Side-chain variants of a minibinder against a Syntrophus RsbRD domain protein

The site posed a problem of mixed chemistry: a binder had to cover exposed aliphatic and aromatic side chains while accommodating the charged and polar groups beside them, which are costly to strip of water. The target was the RsbT co-antagonist protein rsbRD N-terminal domain-containing protein from Syntrophus, and the binder was a helical design of 74 residues. All structures and effects on binding were computed, not measured.

Target sequence: MMKVFADRLFDVVVKHKRDIAANWAKDVRKNTKTPSYHDYTQDQCISFAVDFYENFTNLYFEPKPYAGQEEYFTKYAERRFQEGTPLHEALHALIMMRRHLWLFADMQVVFTSPLDSYQAIEAITKTMRIFDFAIYLISGKYEELLKAKK

Starting binder: GPEELRREMERKLEVFRRALEENAGKDDKSPVDAPFFDALYVLTDAGLRSPELRPVAMEWIFEFMREWKEAAKQ

Backbone model:
């Protein structure tokens, strides 16, 4: 029985989550747009990204996606806010997690049949929508937290 | 229609490939990401909306994604 494309893709992501996280950690600790992350160790950043990629995968397959996404990404925002990370940097670091997801994903190895074209496009689209909603949720939570701090 | 969607796909890939050329040899490749994801969005949308373009969209996604990954290694 053939797995759907998204299952095959995210099996690879979960299996290699530490490698993806290490690549992200190396970049985010040097990037001029994420100076707050320069103070974290490589292992701290790997821990952030492993948590993210595991939860992202679970959220991707969640039957009722918005409640789980809201819970995870508002907690994500709370943690970054309490750590003193400016919104701009928290969002850029998240965008870099998207970058490293796709840099690692070997679409050619996962793509094994002509029927995969539609399923691959659906998986890419859904992945992009989760990142878009994450940006919306994080931005909203930071606004709320900043207002409460005053 | 499909011909308009295809022209938009080609236009976005041209912007992406130009960004690759303009940023070749630079340490910071982040200027390539915006046109990369713009192209990815347009090609996936075209593939969702047009069964005719779907196989082409996916072939082109494989191609420019490989180009993007190779640039990131440099």
């Amino acid at each position: 029985m053939m797995k759907v494309f998204a299952d095959r893709l995210f099996d690879v992501v979960v299996k290699h989550k530490r490698d993806i996280a290490a690549n992200w950690a190396k970049d985010v600790r040097k990037n001029t747009k994420t100076p707050s992350y320069h103070d974290y160790t490589q292992d701290q950043c790997i821990s952030f990204a492993v948590d993210f990629y595991e939860n992202f995968t679970n959220l991707y397959f969640e039957p009722k996606p918005y409640a789980g996404q809201e819970e995870y990404f508002t907690k994500y925002a709370e943690r970054r806010f309490q750590e003193g990370t400016p919104l701009h940097e928290a969002l850029h670091a998240l965008i870099m997690m998207r970058r490293h997801l796709w840099l690692f994903a070997d679409m050619q190895v996962v793509f094994t049949s002509p029927l995969d074209s539609y399923q691959a496009i659906e998986a890419i689209t859904k992945t992009m929508r989760i990142f878009d909603f994450a940006i919306y949720l994080i931005s909203g939570k930071y606004e709320e937290l900043l207002k409460a701090k005053k | 229609g499909p011909e308009e969607l295809r022209r938009e796909m080609e236009r976005k890939l041209e912007v992406f490939r130009r960004a690759l050329e303009e940023n070749a040899g630079k340490d910071d490749k982040s200027p390539v990401d915006a046109p990369f994801f713009d192209a990815l969005y347009v090609l996936t949308d075209a593939g969702l909306r047009s069964p005719e373009l779907r196989p082409v969209a996916m072939e082109w996604i494989f191609e420019f994604m490989r180009e993007w990954k190779e640039a990131a290694k440099q």

At the start, binder helix 2 laid L40, Y41, T44 and L48 along target I121, I124, T125 and M128, set F37 against target R98 and W102, and paired D33 with target R99. Binder helix 3 ran from target Y118 past F111 and M107 to L103. Mutations always refer to the binder, and each variant was built on and compared with the template, meaning the best design up to that point.

1. In the model, D33T with L40M rendered the binder far less sticky toward the target. Binder D33 had formed a salt bridge with target R99, and L40 had rested on target I124 and M128. The variant could not be placed reliably, so its contacts were unknown. Loss of the charge pair was a plausible cause, but the two helix 2 mutations were not separated. The starting design remained the template.

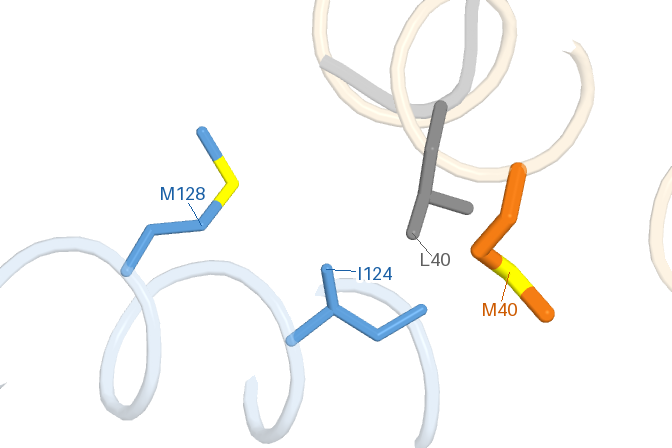
L40M beside target I124 and M128, with the old side chain in gray, the new one in orange and target residues in blue. In every panel, a dashed line is a polar contact in that particular model; some don't hold up in repeat predictions, and the text doesn't count them.

2. G47K with R66L was expected to lower affinity sharply. Binder G47 in helix 2 had only grazed target I121, as R66 in helix 3 had grazed target Q108. No trustworthy pose emerged. A lysine may have been too large or too charged for the space near I121, although these faint original contacts did not settle the cause. Neither mutation was kept.

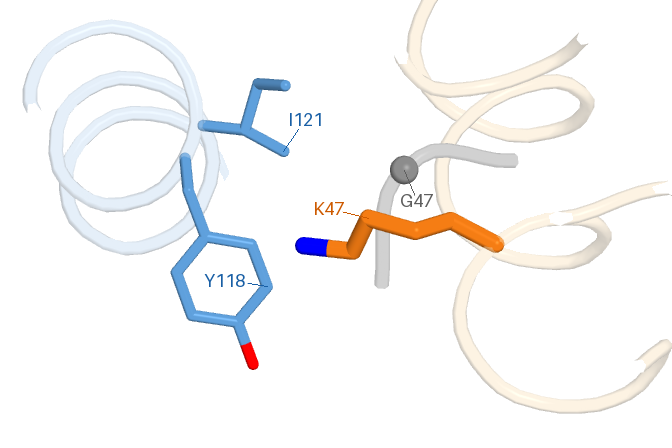
G47K with target Y118 and I121.

3. Evaluated F62V. Predicted verdict: gain. The phenylalanine in binder helix 3 had touched target M107, Q108 and F111, whereas valine retained only F111. Since the contact narrowed, a reasonable inference was that the ring had crowded this target loop and a compact hydrophobic group fitted more comfortably. The F62V variant became the template.

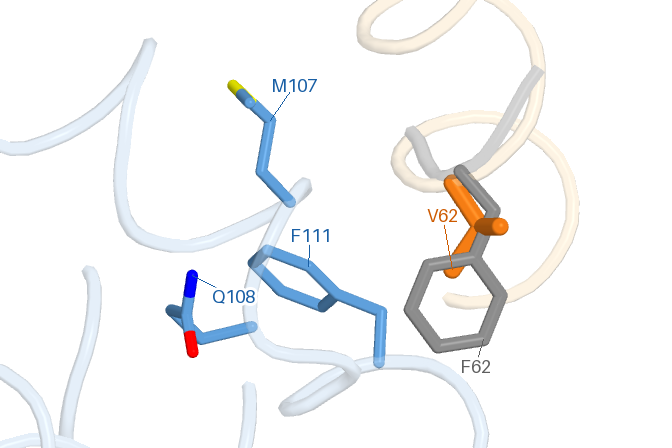
F62V with target M107, Q108 and F111.

4. After F37E and I61G, the modelled binder held the target more loosely than the template did. Binder F37 had lain against target R98 and W102; glutamate instead formed a salt bridge with R98, hydrogen-bonded to W102 and touched M128. Binder position 61 went from brushing target I124 to brushing F111. The pose shifted, and binder L40 and Y41 left target M128. The new polar bonds may not have repaid the lost packing, and glycine may have destabilized helix 3. The pair was dropped.

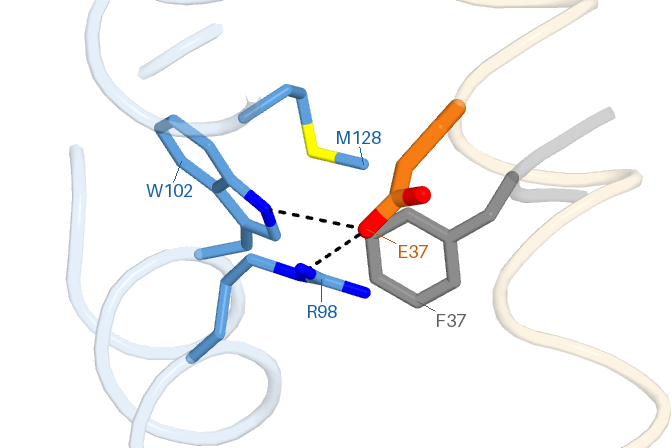
F37E with target R98, W102 and M128.

5. Applied to the template, D33A with L48E was predicted to be severely detrimental to binding. Alanine removed the carboxylate that had paired with target R99, while glutamate put a charge where leucine had covered target I121 and T125. Either could have been costly, and there was no dependable pose to help distinguish them. The template stayed as it was.

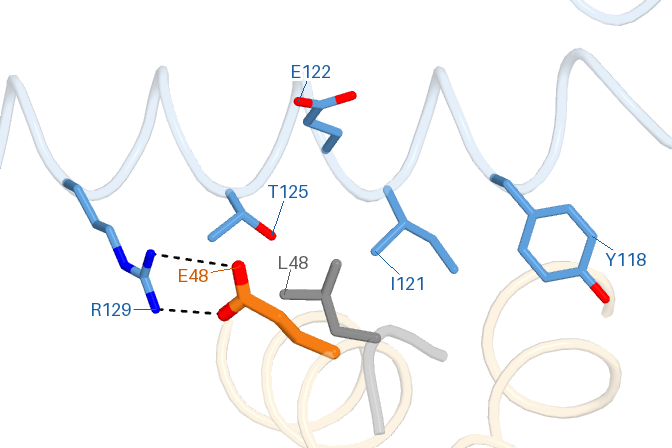
L48E with target Y118, I121, E122, T125 and R129.

6. For M65F, the model expected binding to hold. Methionine in binder helix 3 had contacted target W102 and F111; phenylalanine kept W102 and exchanged F111 for M107. Binder R66 also gained a hydrogen bond to target Q108. One hydrophobic arrangement apparently served about as well as the other, and M65 was retained.

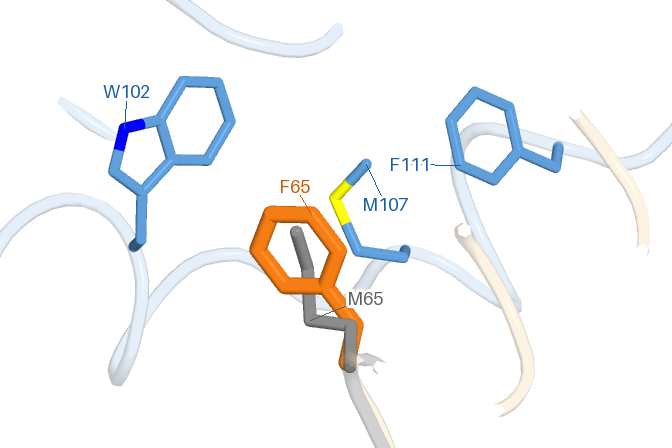
M65F with target W102, M107 and F111.

7. L40A rendered the computed binder far less sticky toward the target. Leucine had sat on target I124 and M128, but alanine made no lasting contact. The binder shifted, with T44 leaving target I124, L48 leaving target I121, and Y41 losing its hydrogen bond to target D132. New bonds from binder D28 to target N31 and K33 did not compensate. This single mutation suggested that L40 seated much of helix 2, and the leucine stayed.

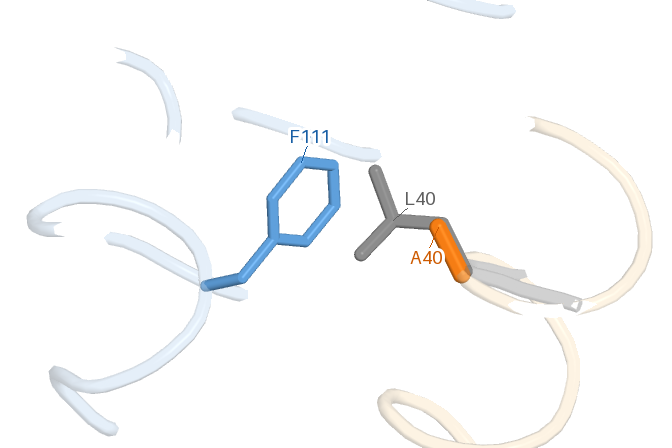
L40A near target F111, with the old binder laid onto the new pose.

8. E14A with L48M was expected to raise affinity for the target. Binder L48 had covered target I121 and T125, and methionine also reached Y118 and E122, while binder M58 lost touch with target S117. Position 14, in binder helix 1, had no persistent target contact in either form. Broader packing or alanine's preference for helices could have helped, but neither mutation was tested alone. Both entered the template.

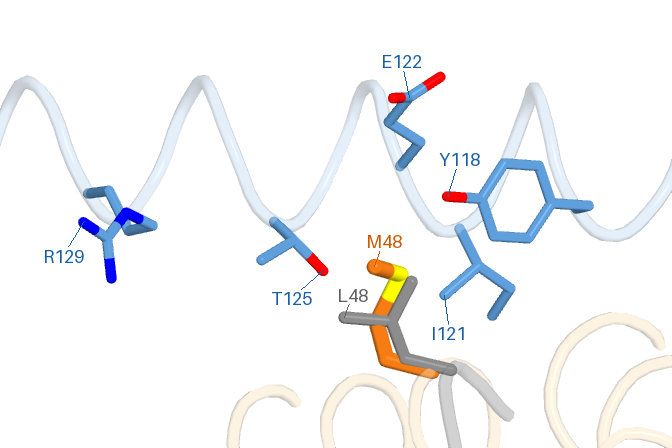
L48M with target Y118, I121, E122, T125 and R129.

9. After L20A and the reversion M48L, the binder was predicted to hold on more tightly than the template did. Leucine now touched the same target residues as methionine had (Y118, I121, E122 and T125), so that reach did not require methionine. Binder position 20 stayed off the interface, yet in the binder loop D27 met target K30 and D28 hydrogen-bonded to target N31. Binder R54 and M58 lost contact with target S117 and I124, respectively. L20A may have acted indirectly by letting the loop settle differently. This variant became the template.

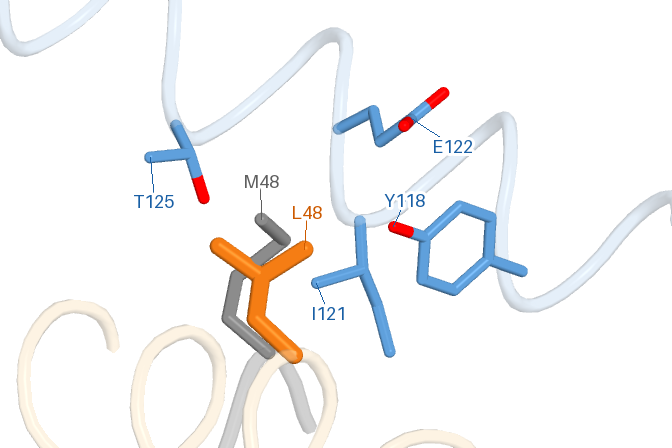
M48L with target Y118, I121, E122 and T125.

10. Applied to this binder, D27Q was predicted to be neutral for binding. The loop aspartate had leaned on target K30, while glutamine only skimmed K30, N31, T32 and the target's own D27. A negative charge at this binder position therefore seemed dispensable despite the nearby lysine. The mutation was not carried forward.

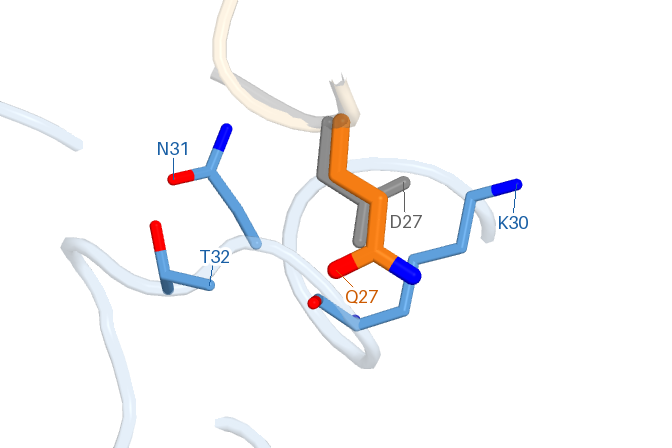
Binder D27Q with target K30, N31 and T32.

11. Evaluated M65A with R66L. Predicted verdict: neutral. Alanine preserved the contact with target M107, and leucine settled against target Q108, which arginine had scarcely reached. Binder K69 gained a salt bridge with target D106, and binder R54 regained target S117. Together with M65F, this suggested that side-chain size mattered little at position 65, although compensation between the mutations remained possible. The template was unchanged.

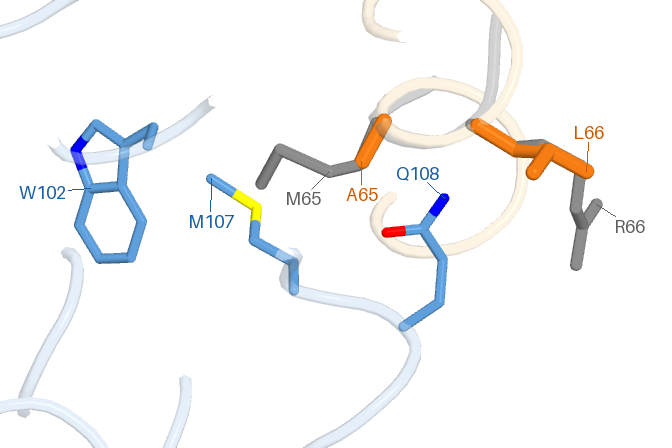
M65A and R66L with target W102, M107 and Q108.

12. For D28L, the model expected binding to fall. The aspartate in the binder loop had hydrogen-bonded to target N31 and H92 and lain against K33. Leucine, whose side chain cannot form such bonds, found no stable partner, and binder D27 also lost target K30. Packing along the binder helices changed in both directions. This polar patch appeared to need a polar partner, and D28 was kept.

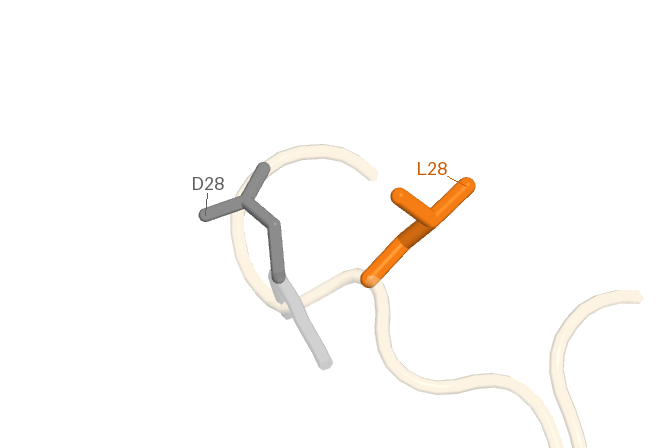
D28L with the old binder laid onto the new pose and no target residue near enough to draw.

13. K29D rendered the modelled binder less sticky toward the target. Lysine had rested on target R99; aspartate kept that contact and added hydrogen bonds to target N31 and H92. Binder D28, however, lost its bonds to those same residues and formed a salt bridge with target K33. The adjacent carboxylates seemed to compete for one site, so the new bonds merely replaced existing ones. K29 stayed.

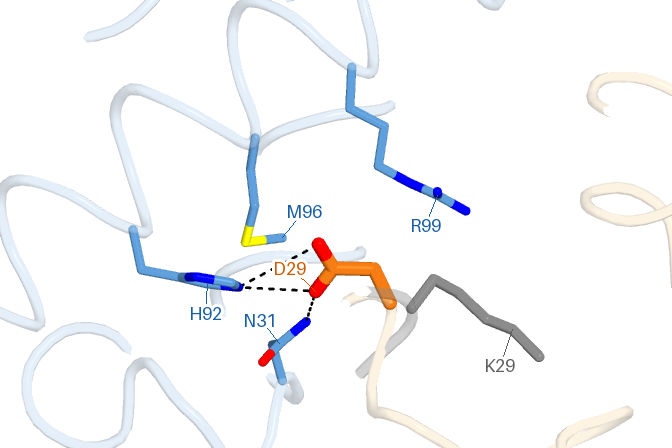
K29D with target N31, H92, M96 and R99.

14. After D28L and D33Q, the binder was predicted to hold on far more loosely than the template did. The mutations removed both the carboxylate bonded to target N31 and H92 and the one paired with target R99, and no convincing pose remained. Because D28L alone had cost less, the extra loss pointed to D33Q, whose longer, neutral side chain could not form a salt bridge. Both were discarded.

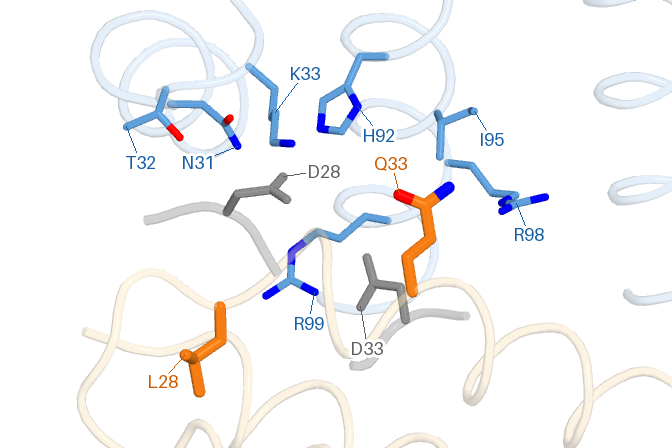
D28L and D33Q laid onto the earlier design's pose, with target N31, K33, H92, R98 and R99 among the residues drawn.

15. Applied to the template, W68F was predicted to be neutral for binding. Phenylalanine in binder helix 3 covered target R99, W102 and L103, just as tryptophan had. Binder R54 and I61 picked up contacts with target S117 and I124, respectively. The smaller aromatic ring seemed sufficient but offered no clear advantage, so W68 remained.

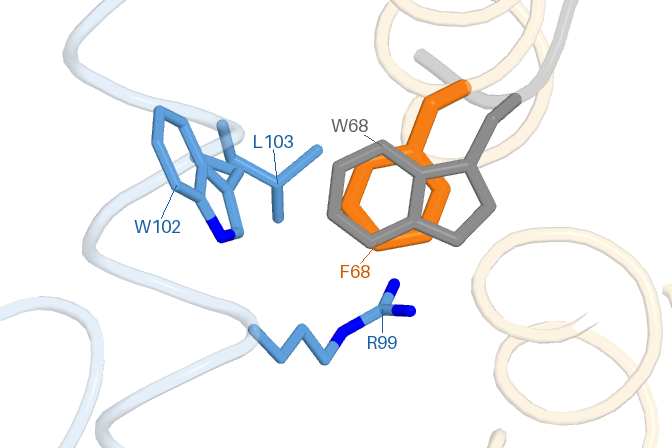
W68F with target R99, W102 and L103.

16. For S50A with M58A, the model expected binding to hold. Binder loop position 50 made no sustained target contact before or after. M58 in binder helix 3 had spanned target F111, S117, A120 and I121, whereas alanine reached only F111. The contacts did not explain why that packing could be spared. Neither mutation was adopted.

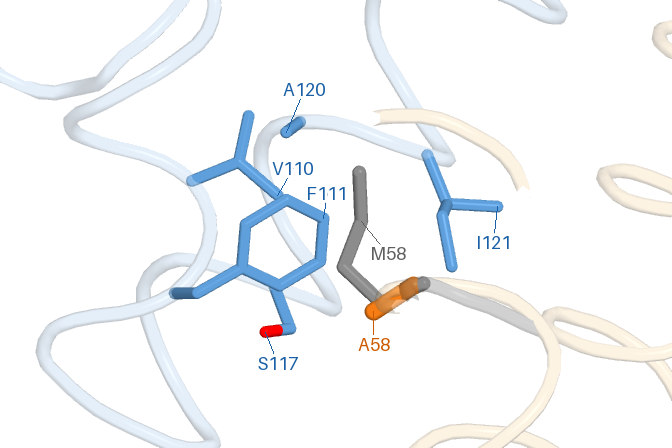
M58A with target V110, F111, S117, A120 and I121.

17. In the prediction, D33S with R66F rendered the binder far less sticky toward the target. Serine still hydrogen-bonded to target R99 but lacked the salt bridge, while binder position 66 remained marginal to target Q108. Binder D28 lost its bond to target H92, and binder K29 and K69 came away from target R99 and L103, respectively. The missing charge was the likelier cause, consistent with every other D33 variant, although R66F was not tested alone. The template stood.

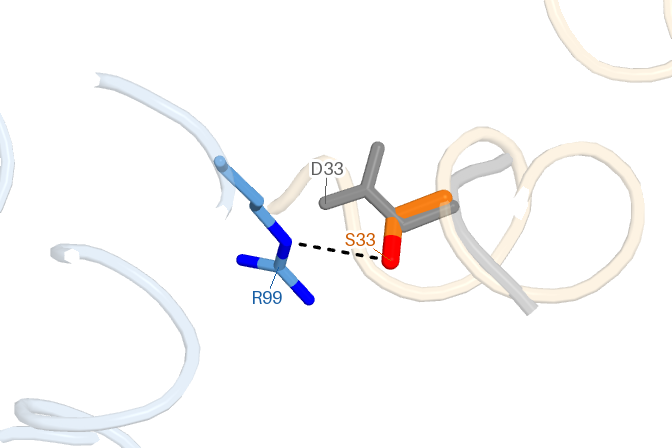
D33S with target R99.

The best design overall was variant 9, which carried E14A, L20A and F62V, with position 48 back at leucine. It was predicted to bind far better than the start, and its interface was modelled with confidence.

Final binder: GPEELRREMERKLAVFRRAAEENAGKDDKSPVDAPFFDALYVLTDAGLRSPELRPVAMEWIVEFMREWKEAAKQ

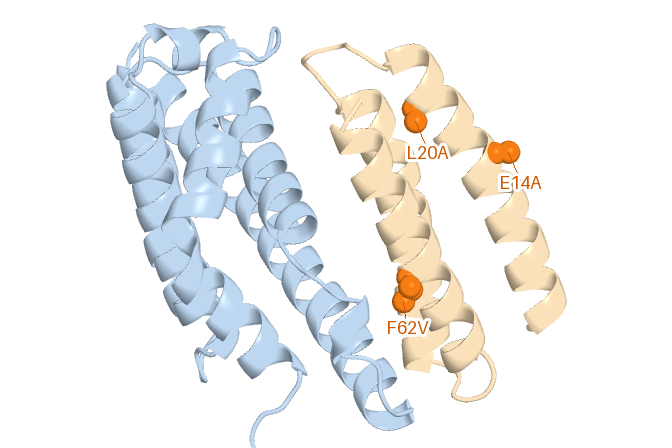
The whole final complex, with the target in pale blue, the binder in pale orange and side chains that differ from the start as orange spheres.

For this target, the predictions favored a hydrophobic helix face with precisely placed acidic groups at one end. Binder position 40 needed a substantial nonpolar side chain, here leucine, on target I124 and M128. Binder F37, Y41, T44 and L48 extended that face, though their individual contributions were not isolated. Aspartate was preferred at binder position 28, facing target N31 and H92, and at position 33, facing target R99. Every variant lacking D33 fared far worse, although each also carried a second mutation.

On binder helix 3, the predictions preferred compact valine to phenylalanine at position 62, beside target F111. They accepted either tryptophan or phenylalanine at 68 and, within paired mutations, alanine at 58 or 65. Away from the interface, alanines at 14 and 20 were favored in combination. The changes to avoid were truncating L40, removing the charge at 33, making 28 hydrophobic and adding a competing acid at 29. On the weaker evidence of paired mutations, the predictions also discouraged charges at 37, 47 or 48 and glycine at 61.